Engineer: The target is the FAD assembly factor SdhE from Bacillota, possibly just one domain of it: MNQENTSFEKQKKLIARRNALKLFFVRFPDEDPIFLENLSTKQYEELFDLLLLGKNLEEIKKAILDIA

The starting binder is a nanobody, numbered sequentially along its chain: EVQLLESGGGLVQPGGSLRLSCAASGFTLEDFIMYWVRQAPGKGPEWVSTIFDGDGATYYADSVKGRFTISRDNSKNTLYLQMNSLRAEDTAVYYCAKGDGGATSIAGLYRGQGTLVTVSS

Predicted complex (target, then binder):
Amino acid sequence: MNQENTSFEKQKKLIARRNALKLFFVRFPDEDPIFLENLSTKQYEELFDLLLLGKNLEEIKKAILDIA
Amino acid sequence: EVQLLESGGGLVQPGGSLRLSCAASGFTLEDFIMYWVRQAPGKGPEWVSTIFDGDGATYYADSVKGRFTISRDNSKNTLYLQMNSLRAEDTAVYYCAKGDGGATSIAGLYRGQGTLVTVSS
């Protein structure tokens, strides 16, 4: 029933994840990505925004984990 | 039951190469984010590399980037770490670790018993 919508949502999440992780490793090249595991699309998009705002790693971790 | 079994460690000279293997059972490896983590004597665990589920995107700590390659063989349910240009500071026990969606630190990941890599003249 929603197979096409599910595929679209998976692609959207993968794009958001790739974008956020690319910027994450620009800012924090030696930090592991473990807290980024299994985030929602909205969480990856928020992560990207927080990275652009210059938030530090502790602020980012708290904001992302609290949204869940 | 979920099991991870690391192998391929050993003694190697600086500049040498090793390939580590991690045989997974009890789950389909490609459905999970998988990690290599290492722990040098007297130190805490250090993230080395990650391969993501889905697109299989790979990421590396700066200390190993360009020298190590994470990969998986889904038909053998096995994760690999190809280590080239090895240095003394790469000496550690290497663990493969399985993401479960809830860990906030590498210490919280499920991992095997590890395989020792010693880089020494």

Analyst: Every structure here, and every gain, loss or lack of change, is estimated by computation rather than measured.

Engineer: The first mutant has serine in place of Ala103, a CDR3 residue that rests against the target's Ile34. What happens?

Analyst: The predicted effect is neutral, so the starting design remains the running best. Serine rests against Ile34 too, which suggests that either small side chain fits there.

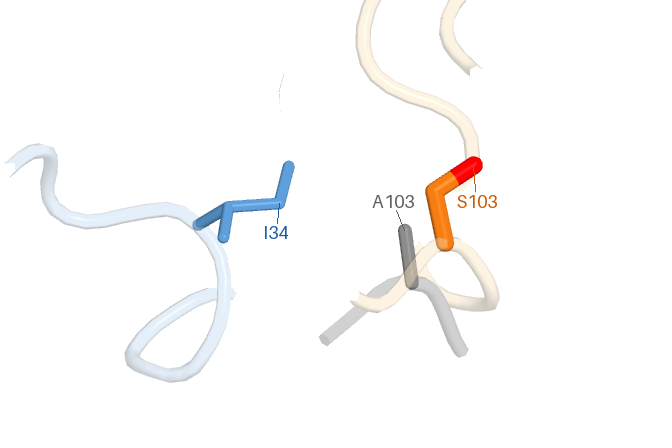
Serine in place of Ala103 beside target Ile34, with the old side chain gray, the new one orange and the target blue. Throughout, dashed lines are the polar contacts of just the one model drawn; some don't hold up in repeat predictions, and the text doesn't count them.

Engineer: What about threonine in place of Ile33, in CDR1? The isoleucine lies against the target's Glu37.

Analyst: The modelled interface improves, and this becomes the running best. Threonine keeps the contact, and the binder's Phe52 now reaches Glu37 as well. A smaller, more polar side chain may be a better neighbour for the glutamate while leaving room for the ring.

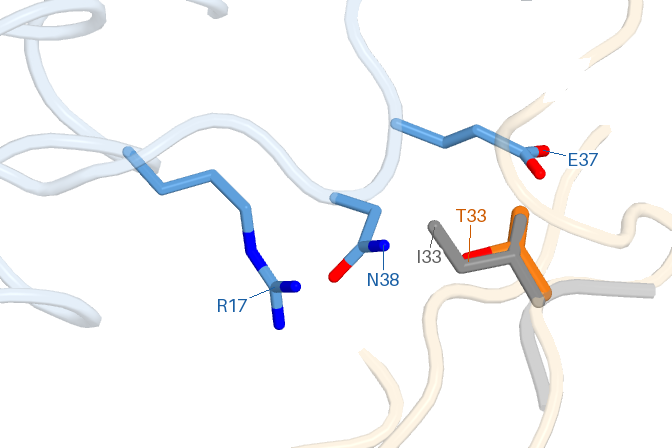
Threonine in place of Ile33, with target Arg17, Glu37 and Asn38.

Engineer: With Thr33 kept, next is leucine in place of Asp100, in CDR3. The aspartate's backbone hydrogen-bonds to target Glu37.

Analyst: The predicted effect is strongly negative, and Asp100 stays. The mutant cannot be placed reliably on the target. Leucine has the same backbone to offer, so the old contact does not explain the loss.

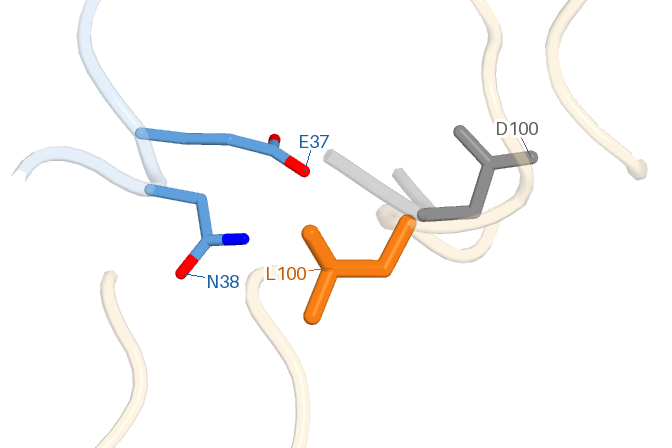
Leucine in place of Asp100, near target Glu37 and Asn38.

Engineer: Now take leucine in place of Ala57, asparagine in place of Asp100, and serine in place of both Ala103 and Ala107. On the target, Ala57 grazes Arg18, Asp100 bonds to Glu37, Ala103 now only brushes Ile34 and Phe35, and Ala107 has no lasting partner.

Analyst: The modelled interface deteriorates, and none is kept. Leu57 settles against Arg18 and Asn100 retains the backbone bond, while the serines add no contacts. The binder's Thr33 loses touch with Glu37, which may contribute, but no single edit can be blamed.

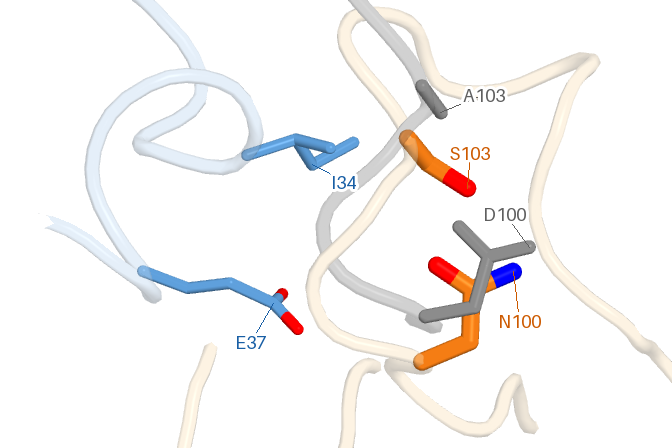
Asparagine in place of Asp100 and serine in place of Ala103, with target Ile34 and Glu37.

Engineer: And asparagine in place of Gly99, with serine in place of Ala103? Both old residues just skim the target, the glycine at Glu37 and the alanine at Ile34 and Phe35.

Analyst: This pair has a positive predicted effect and joins the running best. Asn99 presses against Glu37, Ser103 brushes Ile34, and the binder's Thr104 gains contact with Phe35. Meanwhile the binder's Phe52 and Asp100 let go of Glu37, and its Trp47 leaves target Asp30. Serine alone was neutral earlier, so asparagine is the likelier cause, perhaps by resettling CDR3.

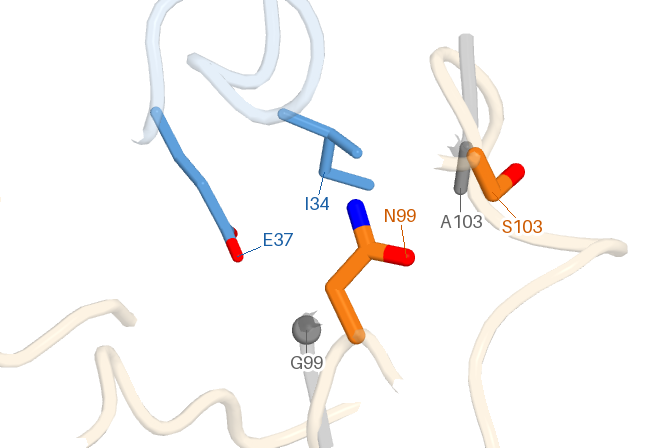
Asparagine in place of Gly99 and serine in place of Ala103, with target Ile34 and Glu37.

Engineer: Another mutant has tyrosine in place of Phe32, alanine in place of Asp53, glycine in place of Asn99 and alanine in place of Ser103. Phe32 has no stable contact, while Asp53 holds target Arg17 by a salt bridge and a backbone hydrogen bond. Asn99 meets target Glu37, and Ser103 skims Ile34.

Analyst: The predicted effect is negative, so the running best stands. Ala53 keeps only the backbone bond, and Tyr32 finds no partner. The binder's Asp100 and Gly101 bond to Glu37 through their backbones, but Gly99 hardly reaches it and Thr104 leaves target Phe35. Either the missing salt bridge or the CDR3 reversal could be responsible.

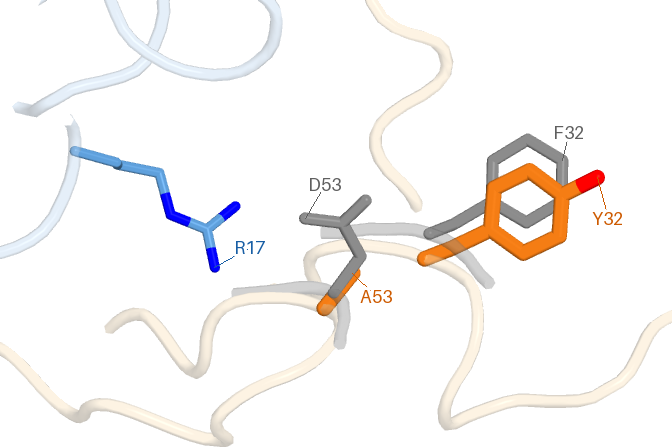
Alanine in place of Asp53 and tyrosine in place of Phe32, with target Arg17.

Engineer: How does threonine in place of Asp100 fare? In the running best, that aspartate no longer has a steady partner on the target.

Analyst: The modelled interface is essentially unchanged, and the edit is not carried forward. Threonine makes no lasting contact either. With Asn99 present, this position seems to matter little to the interface.

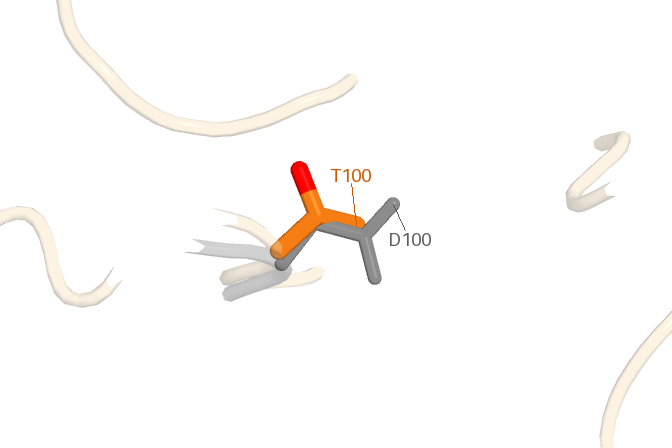
Threonine in place of Asp100, with no target residue near enough to draw.

Engineer: What of tyrosine in place of Asp53, the CDR2 residue with the salt bridge and backbone bond to target Arg17?

Analyst: The predicted effect is positive, giving a new running best. Tyrosine gives up the salt bridge, keeps the backbone bond and hydrogen-bonds to target Asn38. The binder's Phe52 and Asp62 also gain contact with target Glu37 and Pro29, respectively. The longer reach apparently more than repays the lost charge pair.

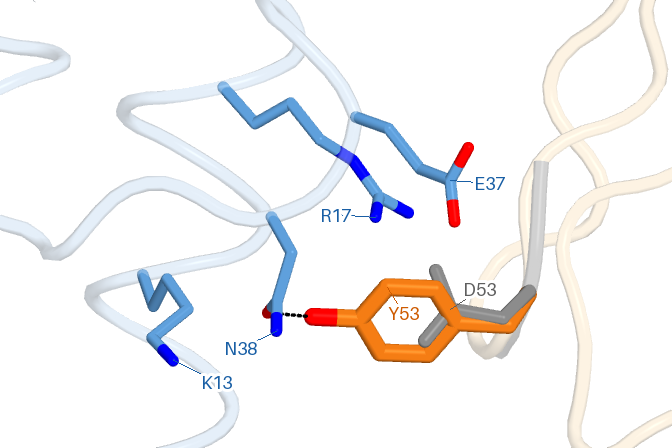
Tyrosine in place of Asp53, among target Lys13, Arg17, Glu37 and Asn38.

Engineer: Next is asparagine in place of Thr50, a CDR2 residue that sits against target Pro33.

Analyst: The modelled interface deteriorates sharply, so Thr50 stays. Asparagine only grazes the proline. Threonine's methyl group probably suits that nonpolar ring in a way a polar amide cannot.

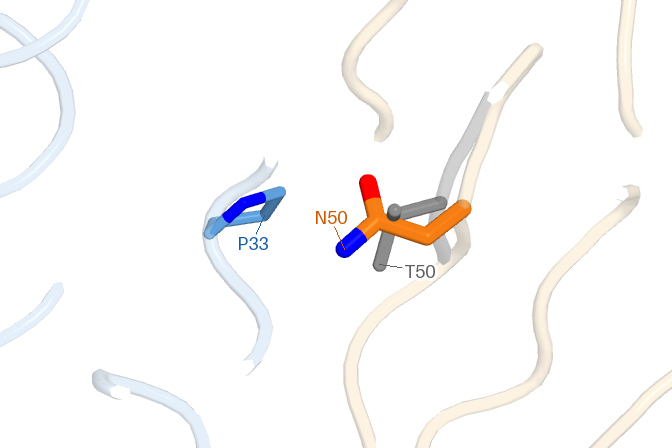
Asparagine in place of Thr50, beside target Pro33.

Engineer: Consider tyrosine in place of Phe32, aspartate in place of Tyr53, leucine in place of Ala57 and glycine in place of Asn99. On the target, Phe32 holds nothing steadily, Tyr53 bonds to Arg17 and Asn38, Ala57 grazes Arg18, and Asn99 both touches and hydrogen-bonds to Glu37.

Analyst: Together they have a large negative predicted effect and are dropped. Asp53 regains the salt bridge but loses Asn38, Gly99 scarcely meets Glu37, and the binder's Thr104 leaves target Phe35 and Leu65. Leu57 contacts Arg18, the binder's Tyr35 meets target Pro33, and the CDR3 backbone bonds to Glu37 return. The two reversals plausibly outweigh those gains, though neither is isolated here.

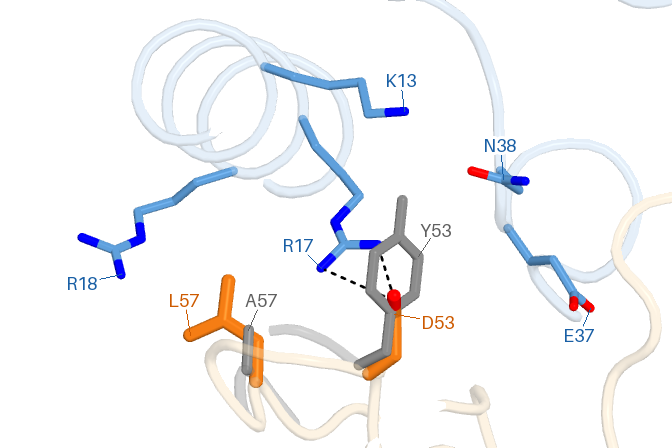
Aspartate in place of Tyr53 and leucine in place of Ala57, with target Lys13, Arg17, Arg18, Glu37 and Asn38.

Engineer: Then comes tryptophan in place of Tyr53, leucine in place of Ala57, isoleucine in place of Thr58 and methionine in place of Asp100. Tyr53 bonds to target Arg17 and Asn38, Ala57 skims Arg18, and the other two lack stable contacts.

Analyst: The modelled interface improves, and all four enter the running best. Trp53 spreads across target Lys13, Leu14, Arg17 and Asn38, keeps the backbone bond to Arg17, and hydrogen-bonds to the backbone of Glu37. Leu57 lies against Arg18, which loses its salt bridge to the binder's Asp55. Ile58 and Met100 find no lasting partners. The broad indole ring is a plausible source of the gain, but its share cannot be separated.

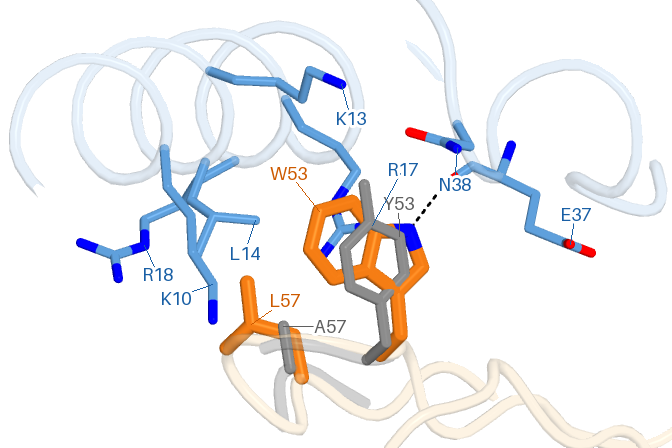
Tryptophan in place of Tyr53 and leucine in place of Ala57, with target Lys13, Leu14, Arg17, Arg18, Glu37 and Asn38.

Engineer: What happens with aspartate in place of Trp53, which touches target Lys13, Leu14, Arg17, Glu37 and Asn38?

Analyst: The predicted effect is strongly negative, and Trp53 remains. No dependable binding arrangement emerges, even though the starting design had aspartate here. The design as it now stands may rely on the ring's broad coverage.

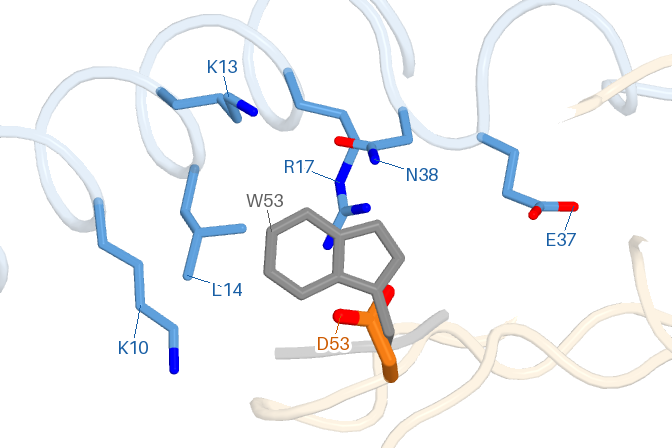
Aspartate in place of Trp53, overlaid on the earlier pose, with target Lys13, Leu14, Arg17, Glu37 and Asn38.

Engineer: And glycine in place of Asp55? That CDR2 aspartate forms a salt bridge with target Arg17.

Analyst: Here the modelled interface deteriorates, and the edit is set aside. Gly55 has no steady contact, and the binder's Trp53 slips off target Asn38. The neighbouring Gly54 gains a backbone bond to Arg17, which seems not to make up for the lost charge pair.

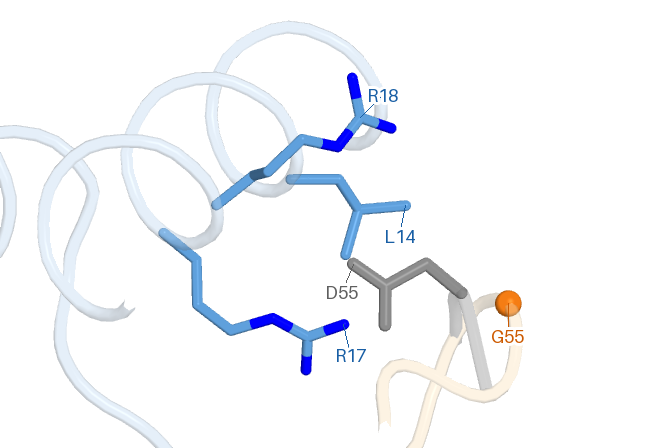
Glycine in place of Asp55, with target Leu14, Arg17 and Arg18.

Engineer: How about valine in place of Asp55, at that same salt bridge?

Analyst: The predicted effect is negative and large, so Asp55 stays. Valine only brushes target Leu14 and Arg17, and the binder's Trp53 again loses Asn38. Like glycine it removes the charge, and its branched shape may also fit this loop poorly.

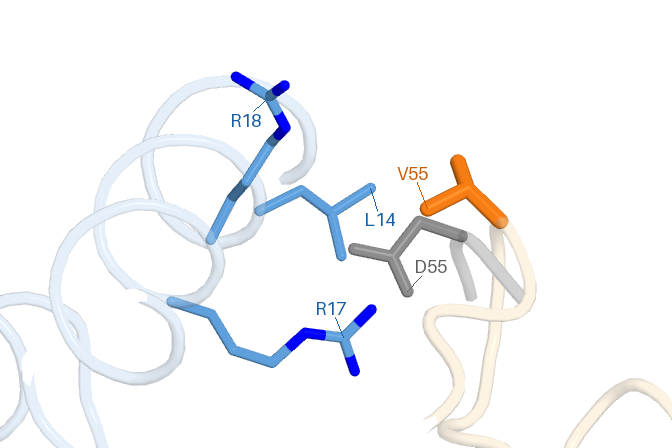
Valine in place of Asp55, with target Leu14, Arg17 and Arg18.

Engineer: Now take phenylalanine in place of Thr50, proline in place of Trp53, asparagine in place of Ser103 and serine in place of Leu109. On the target, Thr50 meets Pro33, Trp53 covers the patch around Arg17, Ser103 grazes Ile34, and Leu109 rests against it.

Analyst: The modelled interface deteriorates greatly, and the running best is unchanged. No trustworthy placement is found. Crowding at Pro33, loss of the indole and less nonpolar cover for Ile34 could each contribute.

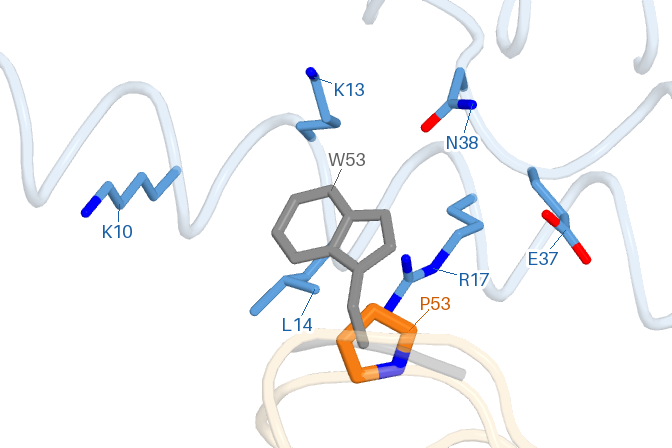
Proline in place of Trp53, with target Lys13, Leu14, Arg17, Glu37 and Asn38.

Engineer: What about valine in place of Asp55, isoleucine in place of Thr104, threonine in place of Ile106 and valine in place of Leu109? Asp55 pairs with target Arg17, Thr104 touches target Phe35 and Leu65, and the other two lie against target Ile34.

Analyst: A strongly negative effect is predicted, and none is kept. The binder's position is too uncertain to assign contacts. Valine at 55 was already very costly alone, so this says little about the CDR3 edits.

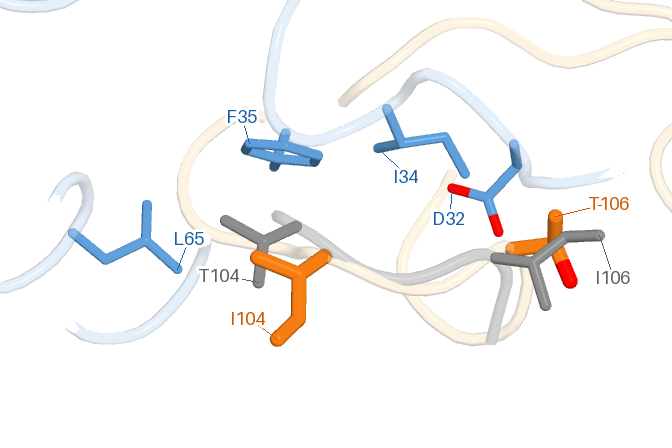
Isoleucine in place of Thr104 and threonine in place of Ile106, overlaid on the earlier pose, with target Asp32, Ile34, Phe35 and Leu65.

Engineer: Another mutant has aspartate in place of Trp53, serine in place of Asn99, valine in place of Met100 and aspartate in place of Gly102. Trp53 covers the target's Arg17 patch and Asn99 meets its Glu37, while the others have no lasting contacts.

Analyst: The modelled interface deteriorates severely, so the running best holds. There is no reliable pose to inspect. Aspartate at 53 did similar harm alone and could be enough to account for this.

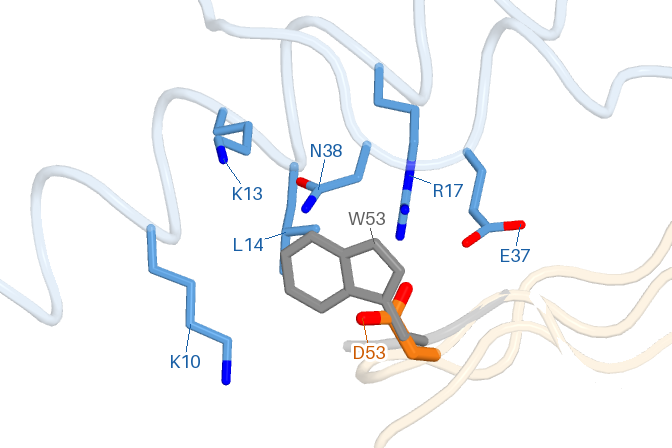
Aspartate in place of Trp53, with this mutant overlaid on the earlier pose beside target Lys13, Leu14, Arg17, Glu37 and Asn38.

Engineer: And arginine in place of Phe52, with asparagine in place of Asp55? Phe52 nestles among target Arg17, Leu21, Pro33 and Glu37, and Asp55 pairs with Arg17.

Analyst: The predicted effect is heavily negative, and both are dropped. The mutant has no well-defined position on the target. Adding a positive charge near Arg17 while removing a negative one is probably unfavorable, as is losing the ring, but the edits cannot be disentangled.

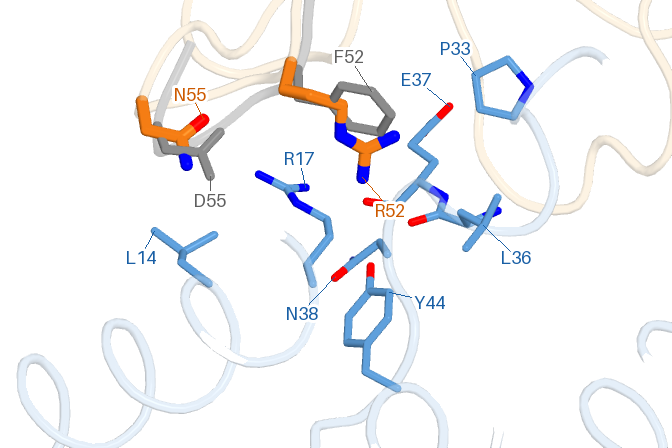
Arginine in place of Phe52 and asparagine in place of Asp55, overlaid on the earlier pose, with target residues including Leu14, Arg17, Pro33 and Glu37.

Engineer: What does glycine in place of Trp53 do, given the tryptophan's reach from target Lys13, Leu14 and Arg17 to Glu37 and Asn38?

Analyst: The modelled interface deteriorates steeply, and tryptophan stays. As with aspartate, no credible placement emerges. Since glycine adds no charge, the shared problem is probably the missing ring.

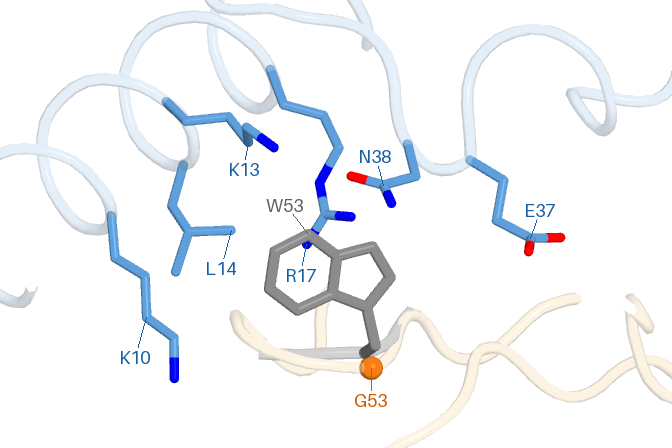
Glycine in place of Trp53, overlaid on the earlier pose, with target Lys13, Leu14, Arg17, Glu37 and Asn38.

Engineer: Which design is best overall?

Analyst: The one carrying Thr33, Trp53, Leu57, Ile58, Asn99, Met100 and Ser103. Its interface is confidently modelled, and it is predicted to be far better than the start: EVQLLESGGGLVQPGGSLRLSCAASGFTLEDFTMYWVRQAPGKGPEWVSTIFWGDGLIYYADSVKGRFTISRDNSKNTLYLQMNSLRAEDTAVYYCAKNMGGSTSIAGLYRGQGTLVTVSS

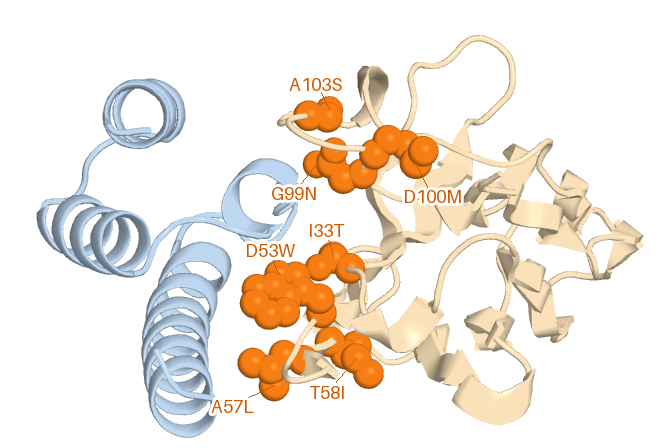
The whole final complex, with the target pale blue, the binder pale orange and the side chains that differ from the start as orange spheres.

Engineer: So what does this target want from a binder?

Analyst: The predictions favor a large aromatic side chain at binder position 53, reaching from the target's Arg17 helix to Asn38, and an aspartate at 55 to pair with Arg17. They favor threonine at 50 against target Pro33, and modest polar residues beside target Glu37: threonine at 33 and probably asparagine at 99.

The binder's Phe52 and Tyr59 cover target Leu21, its Trp47 lies along target Phe25 and Asp30 to Pro33, and its Leu57 meets target Arg18. Its Tyr35, Ile106 and Leu109 surround target Ile34, while its Thr104 touches target Phe35 and Leu65. These contacts suggest keeping mostly aromatic or nonpolar surfaces there, although none of those positions is changed alone.

The predictions argue against shrinking Trp53, removing the charge at 55 or putting asparagine at 50. Position 103 accepts alanine or serine. Position 100 appears to depend on context: leucine is very costly while its backbone bonds to Glu37, yet threonine is tolerated once that bond is gone.